# Reading a nanobody's grip on oligoribonuclease

Let us begin with the surface itself: a largely helical face of the target, greasy along its middle, with lysines and an acidic residue around it. The target is oligoribonuclease from Wigglesworthia glossinidia brevipalpis, an enzyme that breaks down very short RNAs. The binder is a nanobody. Every structure here, and every verdict on binding, comes from a computer model and not from an experiment.

Target sequence: MNHTPILNKKNLIWIDLEMTGLNLENDRIIEIATVITDKYVKILAEGPSIAIFQSEEQLKKMNSWNIFTHTKNGLIDRVRKSKYNEKNAMIDTLKFISSWVPFGKSPICGSSINHDRLFLSKYMPDLEKYFHYRCLDVSVIKELARRWKPKILSKLKKKHTHKALDDIKDSIKELLFYKDTFIKLN

Starting nanobody: QVQLVESGGGLVQAGGSLRLACIASGRAFSLRVSAWFRQAPGKEREFVAAIILKKGTTYYGESVKGRFTISRDNAKNTVYLQMNRLKPEDTAVYFCAAANYPLSLFEYPEAYMFWGQGTQVTVSS

A model of the two together, with the target as the first chain:
């Protein structure tokens, strides 16, 4: 569900990548998705969810868990059929986010986003540079909750479908859960 | 929304000069890069020149290097293409393009978000 874009420096860009694995040098991005929220984390727009083509040689390098996971969720089939490479996936993502947030104004938002940012810096550098250098990483709040109020974590259920758009929505729901149960706003 | 309008095209004899202008309106403050492309009849769109609007860094296609100069006037939201020593093979429709993000892919037409309608440049022998 997308509204007419209006540039707002306080809007937030949420991003998630799926990769063939976690090794920056040997692994590649196979899916990218973005979502725009306002400063209150209300979804304003969902961006394209793009599978990125990779060769069979590259795909065969995945371990058995990645092969199973990405085959079961249908991502491998989408990757094989995709017309997107890293370049045009990056361009389409830039066109989407730059309609909602000015250059350099949004932190990179998501869960455990450091790994995603490393892959962006290597394989989609124009996109990585679009974010402010700071991050909004929901996993930081989760680590605090695990230590200071662990009982609320039993109420949190995530599917972890390993589809980039769904994982973004889960991160958003998780942040809103912490806003209601862990963060005191007065 | 950004709108780009080109001007300055026309007919000129070989060896002559023309200066094209591209005026950006709307939310032009968001633009980070601007470029000129050209398309001759029956040919693919060709990169001519690009400029990074804040820094003023310029890039040129090989066929126009040394003859064409891209420049900008940020106060007027205007980008110029000064074309000197024109040749018949420079005959084309010239398009202004722009984007809201810095680009390393400045030669790639798909990377640009906004396009003008084009202005005809005809160089007679």
């Amino acid at each position: 569900m997308n509204h007419t874009p209006i540039l707002n420096k306080k809007n937030l860009i949420w991003i998630d990548l799926e990769m063939t694995g976690l090794n920056l040098e040997n692994d590649r991005i196979i899916e990218i998705a973005t979502v725009i929220t306002d400063k209150y984390v209300k979804i304003l727009a969902e961006g394209p969810s793009i599978a990125i083509f990779q060769s069979e040689e590259q795909l065969k390098k995945m371990n058995s868990w990645n092969i199973f996971t990405h085959t079961k969720n249908g991502l491998i089939d989408r990757v094989r059929k995709s017309k997107y490479n890293e370049k045009n996936a990056m361009i389409d993502t830039l066109k989407f986010i730059s309609s909602w947030v000015p250059f350099g104004k949004s932190p990179i938002c998501g869960s455990s986003i450091n790994h995603d940012r490393l892959f962006l810096s290597k394989y989609m550098p124009d996109l990585e540079k679009y974010f402010h250098y700071r991050c909004l990483d929901v996993s930081v709040i989760k680590e605090l909750a695990r230590r200071w109020k662990p009982k609320i974590l039993s109420k949190l259920k995530k599917k972890h479908t390993h589809k980039a758009l769904d994982d973004i929505k889960d991160s958003i729901k998780e942040l809103l859960f912490y806003k209601d149960t862990f963060i005191k706003l007065n | 929304q950004v709108q780009l309008v080109e001007s300055g095209g026309g007919l000129v004899q070989a060896g002559g000069s023309l200066r094209l202008a591209c005026i950006a309106s709307g939310r032009a403050f968001s633009l980070r890069v601007s470029a000129w492309f050209r398309q001759a009849p029956g040919k693919e769109r060709e990169f001519v020149a690009a400029i990074i609007l804040k820094k003023g860094t310029t890039y040129y296609g090989e066929s126009v290097k040394g003859r064409f100069t891209i420049s900008r006037d940020n106060a007027k939201n205007t980008v110029y293409l000064q074309m000197n020593r024109l040749k018949p093979e420079d005959t084309a429709v010239y398009f202004c393009a722009a984007a809201n993000y810095p680009l390393s892919l400045f030669e790639y037409p798909e990377a640009y978000m906004f396009w003008g309608q084009g202005t005809q440049v005809t160089v007679s022998s």

Residues are numbered sequentially along each chain, not by an antibody scheme.

On the target, Lys87, Met90, Ile91, Leu94, Lys95 and Ser98 lie along one helical stretch, with Asp126 and Tyr130 beside them and Phe103 on a loop. The starting nanobody meets them mostly through CDR3, its longest loop. Its Tyr101 covers Leu94, Lys95, Ser98 and Tyr130, while its Ser104 hydrogen-bonds to Asp126 through both backbone and side chain. Each variant below is compared with the parent sequence, meaning the best design so far.

## Variant 1: Tyr101Ile, Ser104Met, Met113Glu

All three substitutions fall in CDR3 of the nanobody. Tyr101 lies over target Leu94, Lys95, Ser98 and Tyr130; Ser104 holds Asp126; Met113 rests on Lys95. What happens when all three change?

Predicted affinity is far lower, and the parent sequence stays. The model offers no pose firm enough to read new contacts from. A plausible reason is that isoleucine lacks the flat aromatic ring of tyrosine, though the three changes cannot be separated.

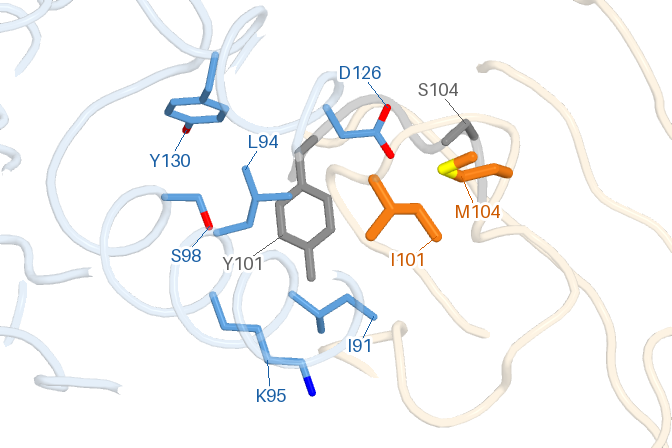
Tyr101Ile and Ser104Met laid onto the earlier design's pose, with the old side chains gray, the new ones orange, and target residues including Leu94, Lys95, Asp126 and Tyr130 blue. Throughout, dashed lines are the polar contacts of just the one model drawn; the text counts only contacts that most of the models share.

## Variant 2: Tyr101Phe, Leu103Lys, Tyr108Phe

Here position 101 keeps its ring and loses only the hydroxyl. Leu103, also in CDR3, makes slight contact with target Asp126, and Tyr108 lies against Lys87 and Ile91.

This variant ranks far worse in the prediction, so nothing is carried forward. Again the modelled interface is too uncertain to interpret. Lysine near Asp126 would bring opposite charges together, so simple charge matching does not account for the drop.

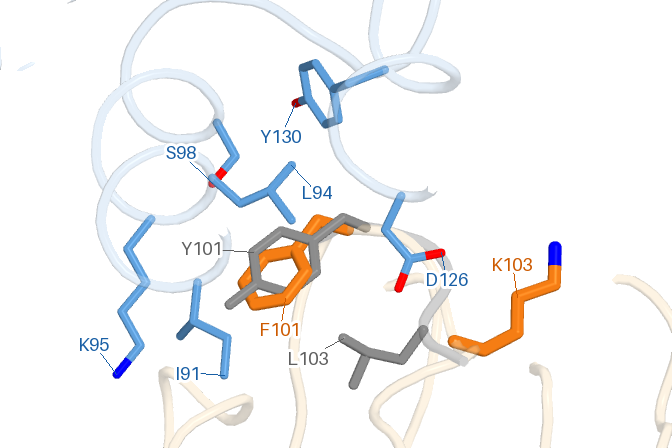
Tyr101Phe and Leu103Lys, shown with target residues Leu94, Lys95, Asp126 and Tyr130.

## Variant 3: Tyr101Ile, Tyr108Glu, Met113Gln

The parent is still the starting design. Tyr101 has its broad contact with the helical face, Tyr108 touches Lys87 and Ile91, and Met113 sits on Lys95.

The combination is predicted to be strongly damaging, and the parent sequence holds. No reliable contacts can be listed for the new side chains. Glutamate might attract Lys87, but it is a poor partner for greasy Ile91, which may be part of the cost.

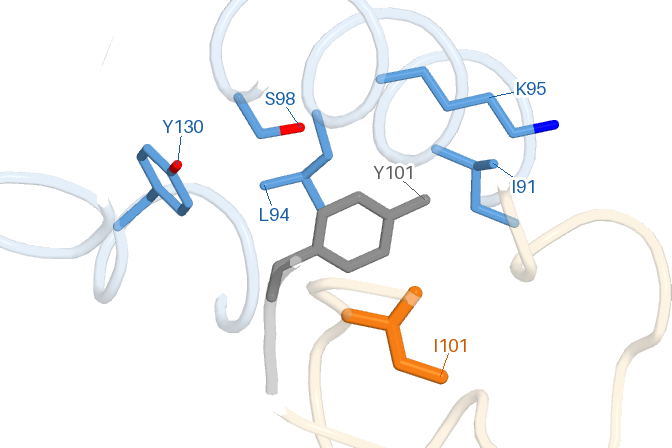
Tyr101Ile laid onto the earlier design's pose, with target residues Leu94, Lys95, Ser98 and Tyr130.

## Variant 4: Pro102Ile, Leu103Ile, Tyr108Leu

Now three neighbors in CDR3 become aliphatic. Pro102 rests on target Phe103, Leu103 only brushes Asp126, and Tyr108 covers Lys87 and Ile91.

Predicted affinity is higher, and all three substitutions pass into the parent sequence. Ile103 now nestles against Met90, Ile91 and Asp126. Ile102 merely grazes Asp126, and Leu108 has no lasting contact. Elsewhere, Tyr101 lets go of Ser98 and Ala111 of Ile91. The greasy contact gained by Ile103 is a likely contributor, but the gain belongs to the set.

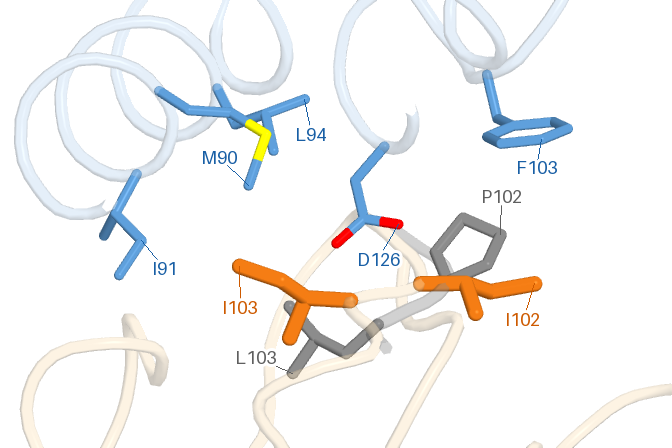
Leu103Ile and Pro102Ile, with target residues Met90, Ile91, Phe103 and Asp126.

## Variant 5: Lys54Arg, Tyr101Phe, Leu105Asp

Lys54, in CDR2, has no steady contact with the target. Tyr101 covers Leu94, Lys95 and Tyr130, and Leu105 in CDR3 lies against Lys87.

This one ranks far worse, and the parent sequence is unchanged. The model does not settle on a trustworthy interface. Aspartate and Lys87 carry opposite charges, so the contacts leave the size of the loss unexplained.

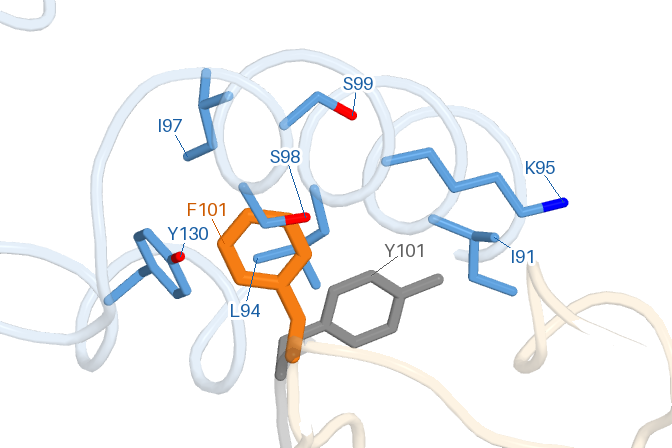
Tyr101Phe laid onto the earlier design's pose, with target residues Leu94, Lys95, Ser98 and Tyr130.

## Variant 6: Ile102Asp, Ile103Phe, Ser104Asp, Leu105Val

Four consecutive CDR3 residues change. Ile102 grazes Asp126, Ile103 sits against Met90, Ile91 and Asp126, Ser104 makes its two hydrogen bonds to Asp126, and Leu105 touches Lys87.

Predicted affinity is lower, and the parent sequence stays as it was. Asp104 forms a salt bridge with Lys87, but it sits near Asp126 and the hydrogen bonds there are gone. Asp102 skims Leu94 and Asp126, Phe103 keeps only a light touch on Asp126, and Val105 stays on Lys87. Nearby, Arg27 reaches target Leu7 and Ala111 regains Ile91. Repulsion between negative charges around Asp126 probably outweighs the new salt bridge.

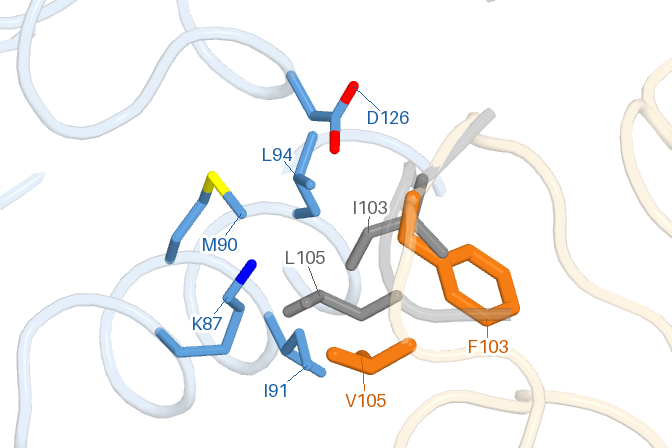
Leu105Val and Ile103Phe, with target residues Lys87, Met90, Ile91 and Asp126.

## Variant 7: Arg32Leu, Lys54Arg, Tyr101Phe

Arg32, in CDR1, lies on the loop residue Phe103 of the target. Lys54 is still without a steady partner, and Tyr101 covers Leu94, Lys95 and Tyr130.

The trio is predicted to be tolerated: its ranking is about the same, and the parent sequence is kept. Leu32 still covers Phe103, Phe101 touches the same three residues as tyrosine did, and Arg54 has no steady contact. Ser104 loses its side-chain hydrogen bond to Asp126. The aromatic ring at 101 seems to matter more than its hydroxyl.

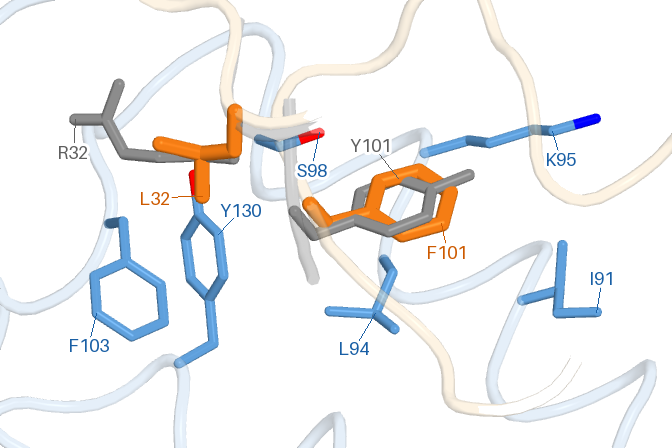
Tyr101Phe and Arg32Leu, with target residues Leu94, Lys95, Phe103 and Tyr130.

## Variant 8: Phe29Tyr, Asn100Ser, Leu105Ile

Phe29 in CDR1 sits against target Leu7. Asn100, at the start of the CDR3 contact region, touches Ser98 and hydrogen-bonds to its backbone through the side chain. Leu105 rests on Lys87. On paper, each exchange is modest.

Together, they are predicted to be severely damaging, and none is retained. With no dependable pose, the contacts cannot say which change is responsible.

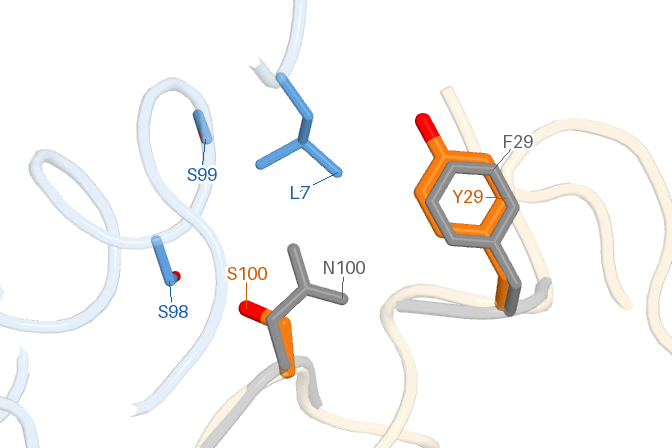
Phe29Tyr and Asn100Ser laid onto the earlier design's pose, with target residues Leu7, Ser98 and Ser99.

## Variant 9: Lys54Arg, Lys55Asp, Tyr101Phe, Phe106Thr

Lys54 and Lys55 in CDR2, and Phe106 in CDR3, have no steady target contact. Only Tyr101, over Leu94, Lys95 and Tyr130, is a clear interface residue.

The variant ranks better, and all four substitutions join the parent sequence. Phe101 keeps every contact that tyrosine had, the other three new residues still touch nothing steadily, and Ser104 loses its side-chain bond to Asp126. Nothing in these contacts explains the predicted improvement, so the credit stays with the group.

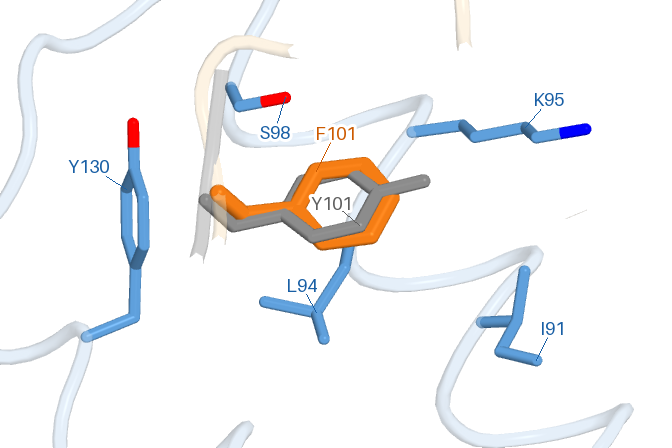
Tyr101Phe, with target residues Leu94, Lys95, Ser98 and Tyr130.

## Variant 10: Arg32Tyr, Leu105Ile, Glu110Leu

Arg32 covers target Phe103, Leu105 lies on Lys87, and Glu110 in CDR3 hydrogen-bonds to Lys95 through its backbone.

Predicted affinity falls by a large margin, leaving the parent sequence in place. Tyr32 still meets Phe103, but Ile105 has only a faint contact with Lys87. Leu110 gains Ile91 and keeps the backbone bond to Lys95. Losing a negative charge near that lysine may hurt, although the other two changes could contribute.

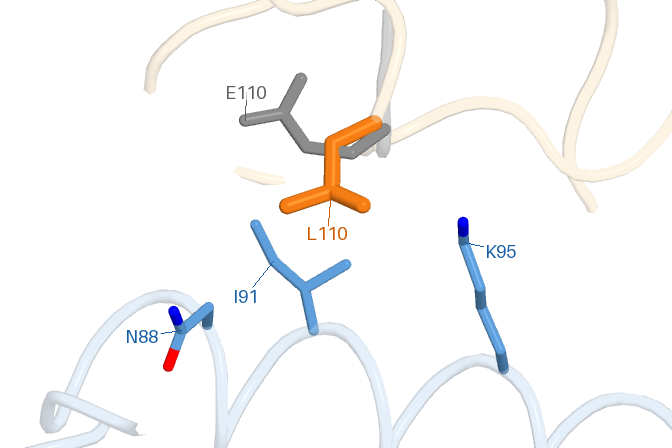
Glu110Leu, with target residues Asn88, Ile91 and Lys95.

## Variant 11: Ser30Phe, Asn100Trp, Tyr112Val

Ser30 in CDR1 lightly touches target Leu7. Asn100 holds the backbone of Ser98, and Tyr112, late in CDR3, skims Lys95.

The set ranks far worse, and the parent sequence remains. Its modelled interface is too poorly defined to describe. Tryptophan is much larger than asparagine, so crowding near Ser98 is one possible reason.

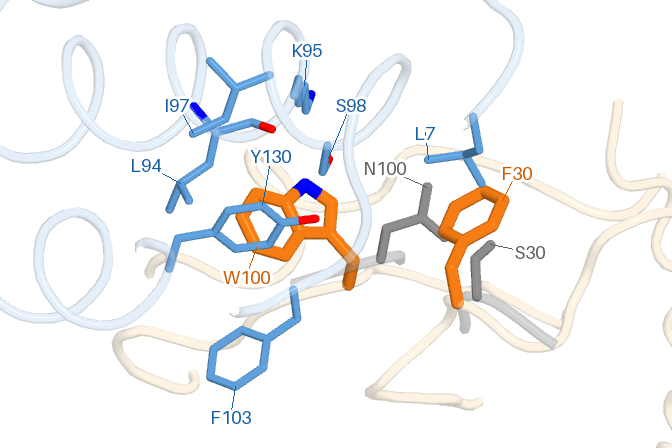
Asn100Trp and Ser30Phe laid onto the earlier design's pose, with target residues Leu7, Lys95, Ser98 and Phe103.

## Variant 12: Ser30Thr, Arg32Met, Val33Thr

All three substitutions are in CDR1. Ser30 brushes target Leu7, Arg32 covers Phe103, and Val33 has no steady contact.

Together they are predicted to be advantageous, and all three enter the parent sequence. Thr30 now sits firmly against Leu7, and Met32 stays on Phe103. In CDR3, Ile102 reaches Phe103, Leu108 reaches Lys87, and the Ser104 side chain bonds to Asp126 again. In exchange, Asn100 drops its hydrogen bond to Ser98, and Ile103 leaves Ile91 and Asp126. Threonine's extra methyl group plausibly helps at Leu7.

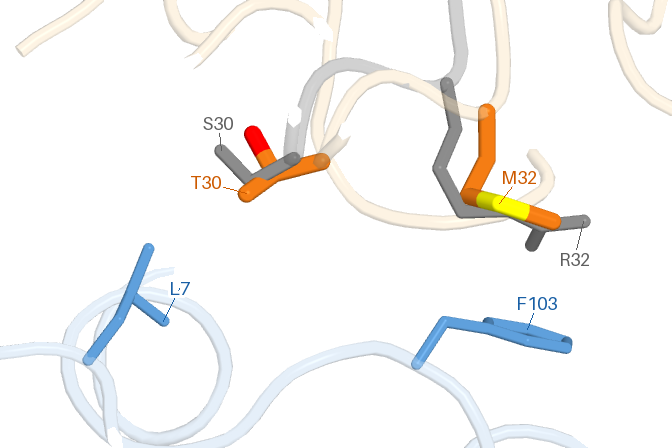
Arg32Met and Ser30Thr, with target residues Leu7 and Phe103.

## Variant 13: Leu108Met, Ala111Ile, Tyr112Phe

In the updated parent, Leu108 rests on target Lys87, Ala111 on Ile91, and Tyr112 makes a slight contact with Lys95.

Predicted affinity is far lower, so these changes are dropped. Met108 moves from Lys87 to Ile91, Ile111 stays on Ile91, and Phe112 still skims Lys95. Asn100 recovers its bond to the Ser98 backbone and Ile103 gains Met90 and Ile91, while Ile102 loses Phe103. With several contacts gained, the contact pattern does not explain so large a fall.

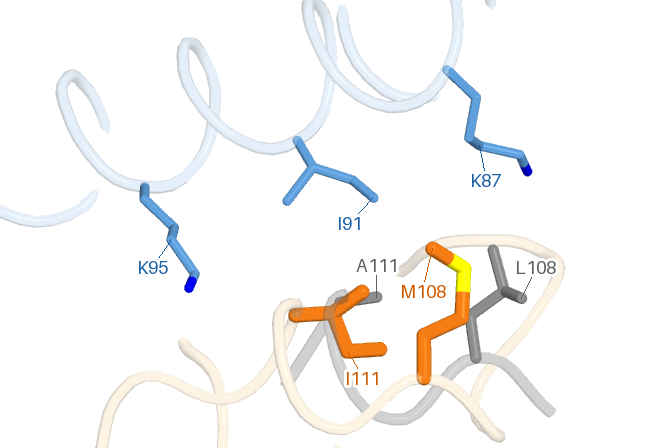
Ala111Ile and Leu108Met, with target residues Lys87, Ile91 and Lys95.

## Variant 14: Ile102Thr, Glu110Asp, Ala111Glu, Tyr112Gln

Ile102 now lies against target Phe103 and Lys129. Glu110 makes its backbone bond to Lys95, Ala111 sits on Ile91, and Tyr112 grazes Lys95.

The prediction is heavily unfavorable, and the parent sequence survives intact. No clear pose emerges. Glutamate at 111 would place a charge beside greasy Ile91, a likely but unisolated problem.

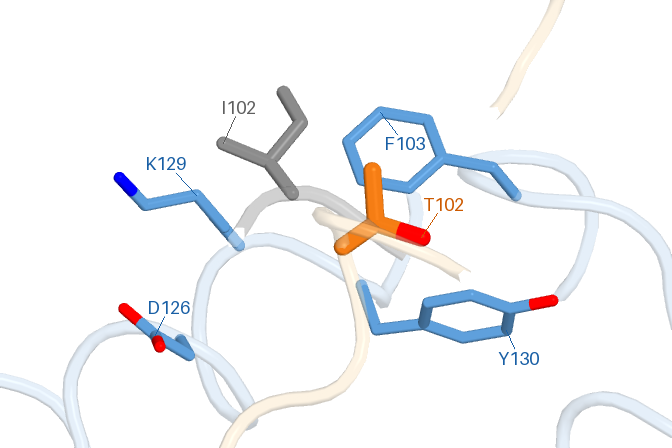
Ile102Thr laid onto the earlier design's pose, with target residues Phe103, Asp126, Lys129 and Tyr130.

## Variant 15: Arg54Thr, Ile102Thr, Ala111Val, Met113Glu

Arg54 now touches target Phe103 from CDR2. Ile102 covers Phe103 and Lys129, Ala111 lies on Ile91, and Met113 on Lys95.

This variant ranks far worse, and the parent sequence stands. Thr54 loses its steady contact, Thr102 only grazes Phe103 and Asp126, Val111 stays on Ile91, and Glu113 barely meets Lys95. Ile103 gains Ile91 and Asp126, but Leu108 leaves Lys87. The smaller threonines probably leave Phe103 less well covered.

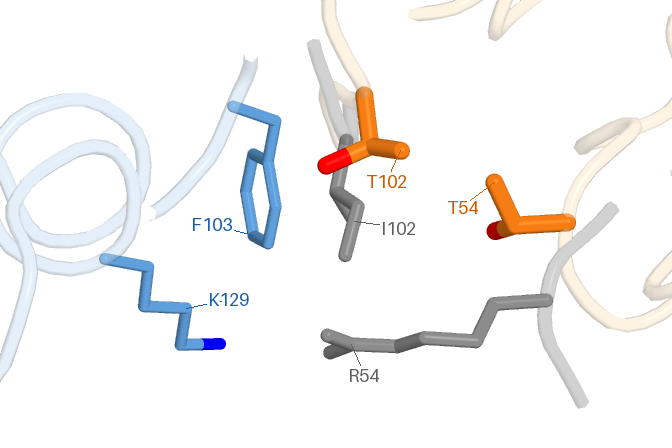
Ile102Thr and Arg54Thr, with target residues Phe103 and Lys129.

## The best design and what this target wants

The overall best is the parent sequence set by variant 12, which also carries the substitutions from variants 4 and 9. It ranks far better than the starting design, with a confidently predicted interface.

Final nanobody: QVQLVESGGGLVQAGGSLRLACIASGRAFTLMTSAWFRQAPGKEREFVAAIILRDGTTYYGESVKGRFTISRDNAKNTVYLQMNRLKPEDTAVYFCAAANFIISLTELPEAYMFWGQGTQVTVSS

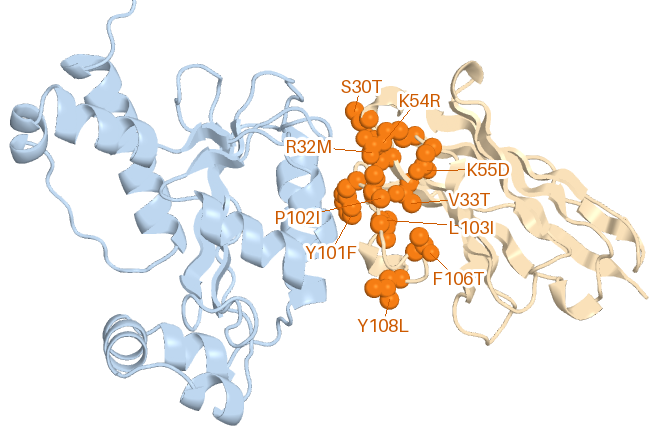
The whole final complex, with the target pale blue, the nanobody pale orange, and the side chains that differ from the start as orange spheres.

The predictions favor an aromatic residue at binder position 101, over target Leu94, Lys95 and Tyr130. Phenylalanine serves there without tyrosine's hydroxyl, while both variants with isoleucine fare far worse, always alongside other changes.

Around Phe103, they favor greasy cover from Met32 and Ile102, with Arg54 alongside. Threonine or aspartate at 102 appears only in losing sets. Thr30 suits Leu7.

Near Asp126, small, polar Ser104 is the residue to keep, and added negative charge is best avoided. Leu105 is worth keeping against Lys87: aspartate, valine and isoleucine all sit in variants that rank worse. Leu108 also suits this region, although its contact comes and goes.

At the Ile91 and Lys95 end, the predictions favor keeping Ala111, Glu110 and Met113. Every variant that alters any of them loses, but never through a single isolated change. Opposite charge alone is no safe guide here, since glutamate at 113 fails to help beside Lys95 in two separate sets. The substitutions at 33, 55 and 106 travel with gains yet touch nothing steadily, so their individual value remains open.